# Shaping a nanobody to a DJ-1/PfpI domain

How does a binder hold a surface that mixes oily side chains, charged groups and loop backbone? Covering a hydrocarbon is usually cheap, whereas covering a polar group means replacing the water it loses. This site, on a DJ-1/PfpI domain-containing protein from Endogonaceae, poses both problems. All structures and outcomes here are computed by a model, so they are plausible but untested by measurement.

The target sequence is: MSQKRALVLITDGADEIQVTVTANVLRRANINVVVAGVALKNPAYAECSRGVKIIPDISFEHKTPDWDQVGSQ

The starting nanobody is: QVQLQESGGGLVQAGGSLRLSCAASGRTDDILYMGWFRQAPGKEREFVAAISIILGTTYDADSVKGRFAISRDNAKNTVYLQMNSLKPEDTAVYYCAAKVLLFERRGHSIKTYWGQGTQVTVSS

Numbering runs sequentially along each chain, with no antibody scheme. Each candidate is built on, and compared with, the best design so far, called the template.

## The W67 face and its surroundings

What happens when the binder takes Y33F/F103L? The candidate ranks far lower. In the template, Y33 lies against target F60, P65 and W67, while F103 covers target R5, A6, N32 and V34. Now the model cannot place the binder reliably, and either the missing hydroxyl or the missing ring could be responsible.

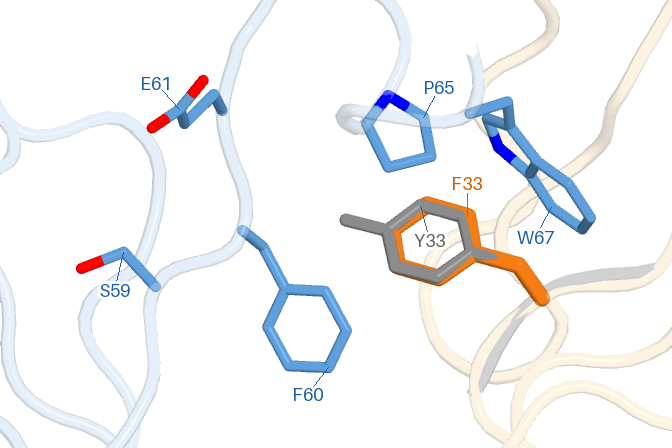
Y33F, laid onto the earlier design's pose near target F60, P65 and W67, with the old side chain gray, the new one orange and target residues blue. Dashes in these pictures mark polar contacts in a single prediction; the discussion ignores those that don't recur across predictions.

How does K99L/T112K fare? The modelled interaction gets stronger, and this becomes the template. L99 keeps lysine's contacts with target P65 and W67 and adds V70, a nonpolar setting that should suit leucine. T112 simply rested on W67, whereas K112 hydrogen-bonds to the backbone of W67 and V70, leans on V70 and S72, and pairs its own backbone with G71 and Q73. Binder I110 also gains V70. Either change, or both, may explain the gain.

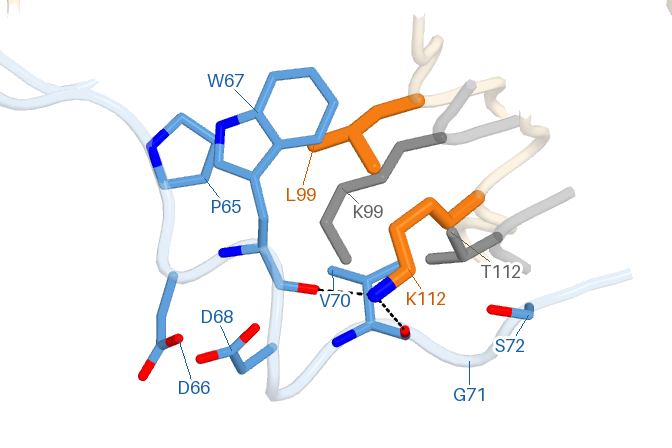
T112K and K99L with target P65, W67, V70, G71 and S72.

What about M34V/E104Y? Computed binding is essentially unchanged, so the template stays. Binder position 34 only grazes target W67 either way. Position 104 keeps its backbone hydrogen bond to target N32, which needs no particular side chain.

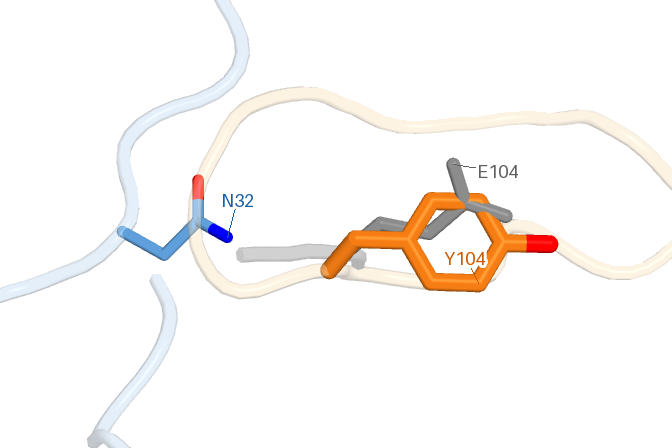
E104Y beside target N32.

Where does D30S/I110F lead? To a much poorer predicted binder, with no dependable placement. Serine cannot replace D30's salt bridge to target R5, and phenylalanine may be too bulky where I110 met target V70.

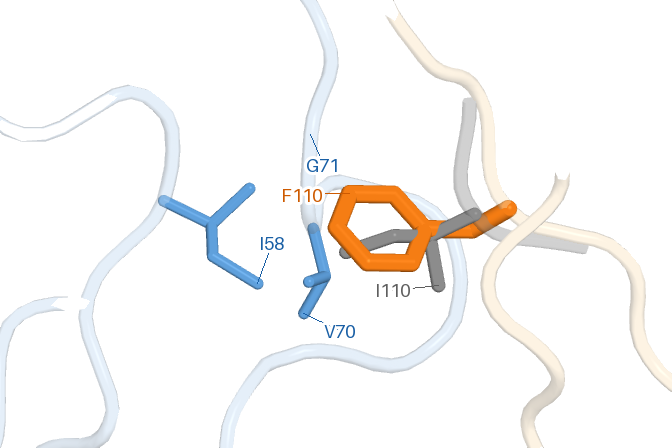
I110F with target I58, V70 and G71.

And Y33N/L55I? Computed binding goes down. N33 retains target W67 but loses F60 and P65, and I55 retains target V38 but loses F60. Binder L99 also leaves P65. A small polar amide and a differently branched chain seem to cover this nonpolar surface less fully.

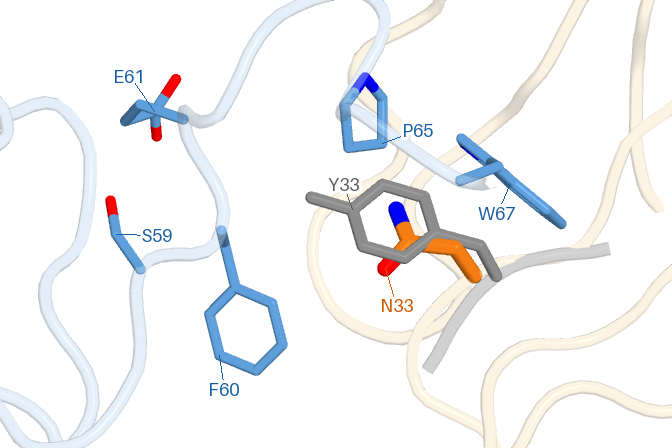
Y33N with target F60, P65 and W67.

## The strand patch at R5 and N32

What does F103Y/E104Y do? It ranks higher and becomes the template. Y103 covers the same target residues as phenylalanine, R5, A6, N32 and V34, while Y104 only brushes N32 and loses the backbone bond. These contacts do not explain the gain. E104Y made no difference when paired with M34V, which points tentatively to Y103, whose hydroxyl might suit this partly polar patch.

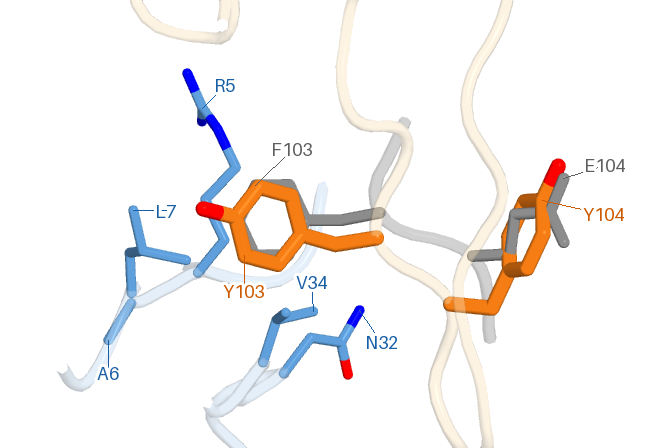
F103Y and E104Y with target R5, A6, N32 and V34.

What follows from Y103H alone? The candidate is less likely to bind, by the model. Histidine keeps target R5, N32 and V34 and adds a hydrogen bond to N32, but no longer reaches A6. The larger ring's coverage appears to be worth more than the new bond.

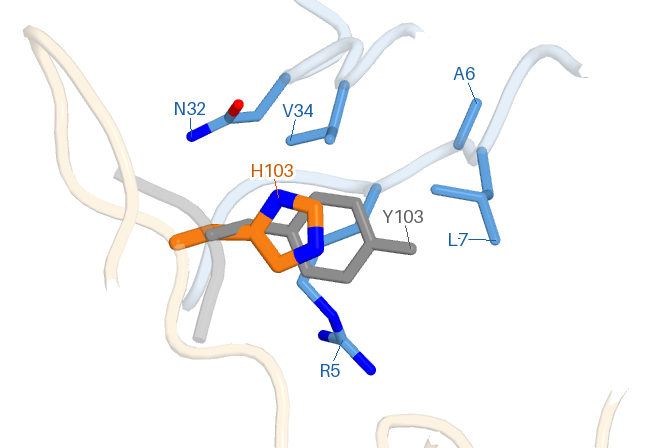
Y103H with target R5, A6, N32 and V34.

## The target's tail and the F60 to T64 stretch

How does Y33N/Y113G compare? The modelled interaction gets far weaker, and no credible complex emerges. The binder gives up both the ring that spanned target F60, P65 and W67 and the ring against target Q73. Glycine may also loosen CDR3.

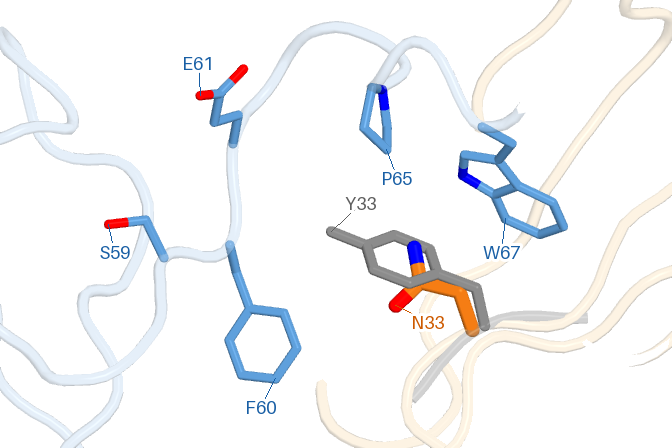
Y33N near target F60, P65 and W67.

Now take G35A/K112E: what happens? Computed binding falls steeply, and the binder's position is unresolved. Glutamate cannot donate hydrogen bonds to the target's backbone oxygens around W67 and V70 as lysine can. Alanine also adds bulk where binder G35 skimmed W67, so the cause is ambiguous.

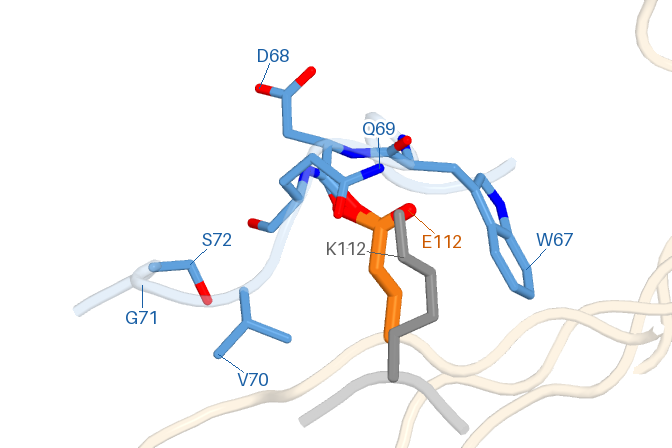
K112E with target W67, D68, V70 and G71.

What is the effect of D30E/Y59Q? It gives a poorer predicted binder. E30 keeps the charge but loses the salt bridge to target R5, suggesting that reach matters too. Q59 stays against target K63 and T64, but gives up H62 and trades tyrosine's hydrogen bond to the E61 backbone for one to the T64 backbone.

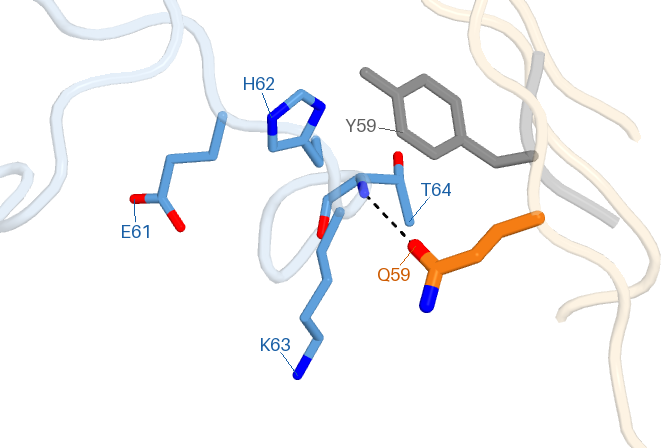
Y59Q with target E61, H62, K63 and T64.

How does the template respond to L55F/K112Y? The candidate ranks much lower, and the model settles on no trustworthy arrangement. Phenylalanine may crowd the spot L55 filled against target V38 and F60, while tyrosine lacks the flexible, amine-tipped chain that K112 offered the target's tail.

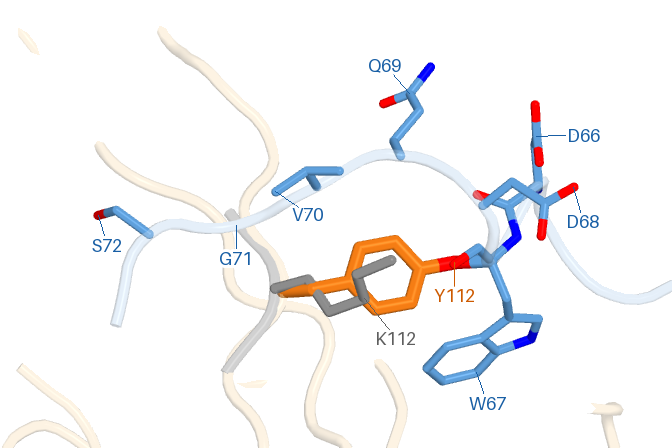
K112Y with target W67, V70, G71 and S72.

What about G35M/K111N? By the model, this is far less likely to bind. M35 presses against target W67, as binder F47 and Y59 now do, but Y33 loses target P65. N111 only skims target G71 and Q73, where lysine lay against Q73. The added bulk may be rearranging the fit around W67.

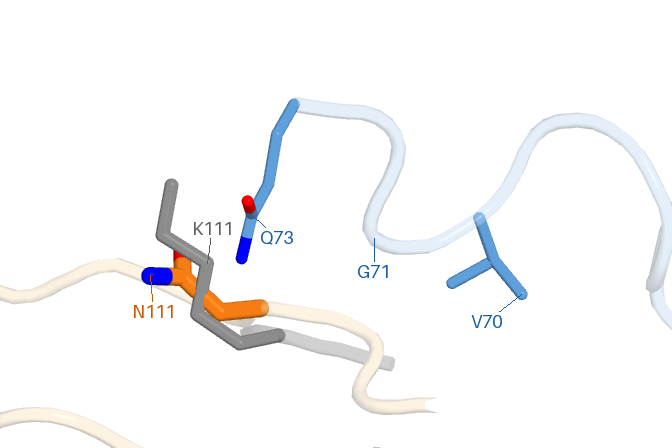
K111N with target V70, G71 and Q73.

## Around P65, W67 and V70

Where does L99K/I110L take us? Computed binding drops sharply. K99 keeps target W67 and hydrogen-bonds to the D66 backbone, but loses P65 and V70. L110 moves from target V70 to I58. Both changes withdraw nonpolar contact from V70, a plausible source of the loss.

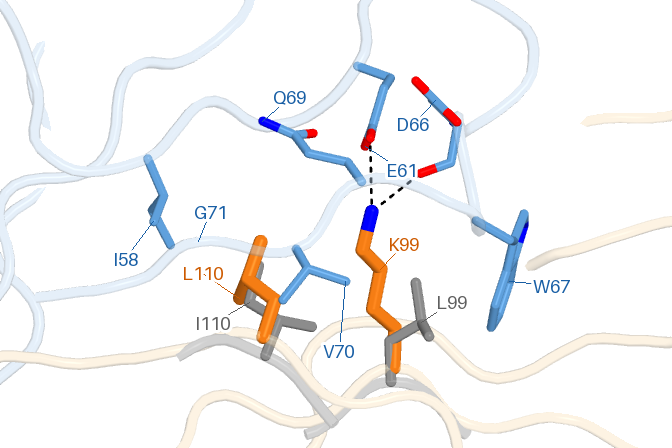
L99K and I110L with target I58, D66, W67 and V70.

And if the changes are L99Q/Y113F? The modelled interaction is much weaker. Glutamine, though uncharged, also keeps only target W67, so the issue at 99 may be polarity in general. F113, lacking the hydroxyl, loses its steady contact with target Q73.

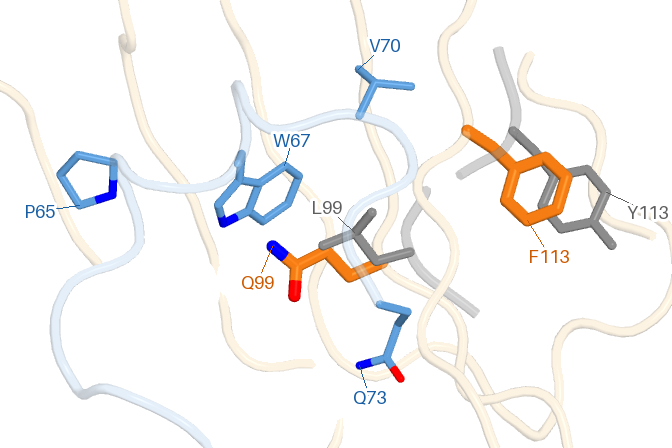
L99Q and Y113F with target P65, W67, V70 and Q73.

What happens with L99K/K112T, which restores two starting residues? The candidate ranks lower. K99 touches only target W67, T112 has no lasting target contact, and binder I110 leaves V70. This supports the value of the L99 and K112 pair without separating their contributions.

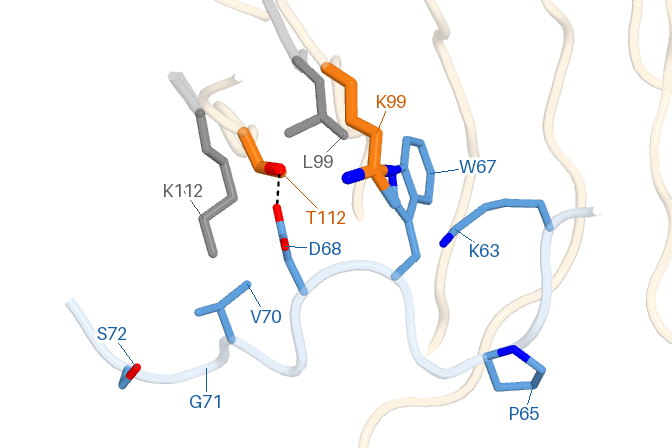
K112T and L99K with target P65, W67, V70 and S72.

What does G35R do on its own? It makes a far poorer predicted binder. Arginine reaches target P65 and W67, but the binder shifts, with A50 losing W67 and L99 losing P65. Glycine probably serves by leaving room, which also fits the results with alanine and methionine.

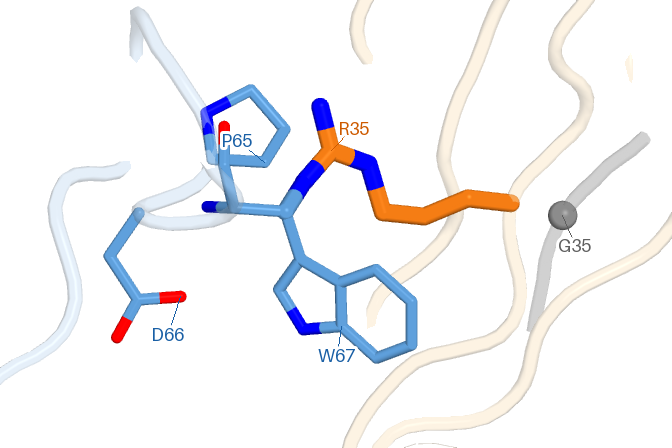
G35R with target P65, D66 and W67.

## CDR2 beside F60 and W67

How does S52N fare? Computed binding goes up, and the change joins the template. Asparagine, like serine, only grazes target F60. Elsewhere, binder I54 gains target L7 while L32 loses target I58. A subtle adjustment of CDR2 is possible, but the contacts give no clear explanation.

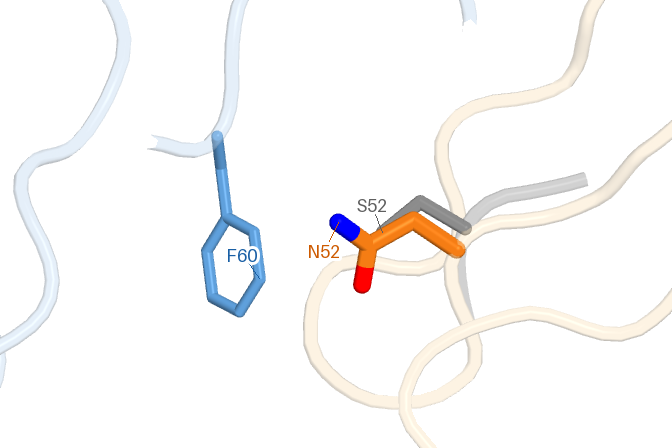
S52N beside target F60.

What comes of A50H? The modelled interaction gets weaker. Alanine touched only target W67, whereas histidine adds T64, P65 and a hydrogen bond to W67. Yet binder L99 loses P65, so the polar ring may be disturbing a better nonpolar fit.

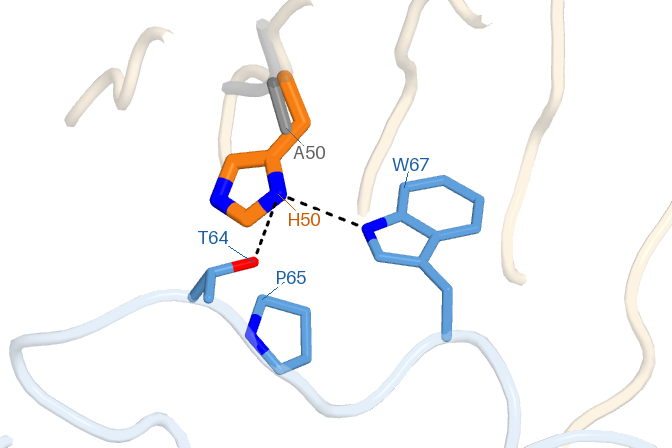
A50H with target T64, P65 and W67.

## What this target asks of a binder

The best design carries S52N/K99L/F103Y/E104Y/T112K. It ranks far higher than the starting nanobody, and the model is confident of its interface.

Its sequence is: QVQLQESGGGLVQAGGSLRLSCAASGRTDDILYMGWFRQAPGKEREFVAAINIILGTTYDADSVKGRFAISRDNAKNTVYLQMNSLKPEDTAVYYCAALVLLYYRRGHSIKKYWGQGTQVTVSS

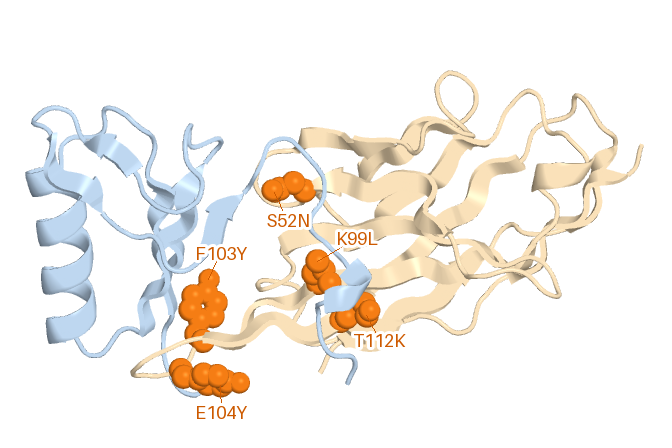
The final complex, with the target pale blue, the binder pale orange and side chains that differ from the start as orange spheres.

The predictions favor a largely nonpolar cradle for target F60, P65, W67 and V70, built from binder Y33, F37, I54, L55, L99 and I110, with small residues at 35 and 50 leaving space. Along the target's tail they favor K112, for its length and hydrogen bonding to backbone, and Y113 against Q73. At the strand patch they favor a large aromatic ring at 103 and the short acid D30 facing target R5. Y59 lines target K63 and T64, and N52 helps for reasons that remain unclear.

Many of these preferences rest on paired changes and are provisional. The predictions argue against bulk at 35, histidine at 50 or 103, polar side chains at 99, and giving up Y33 or K112. Above all, they discourage adding a contact that dislodges its neighbors.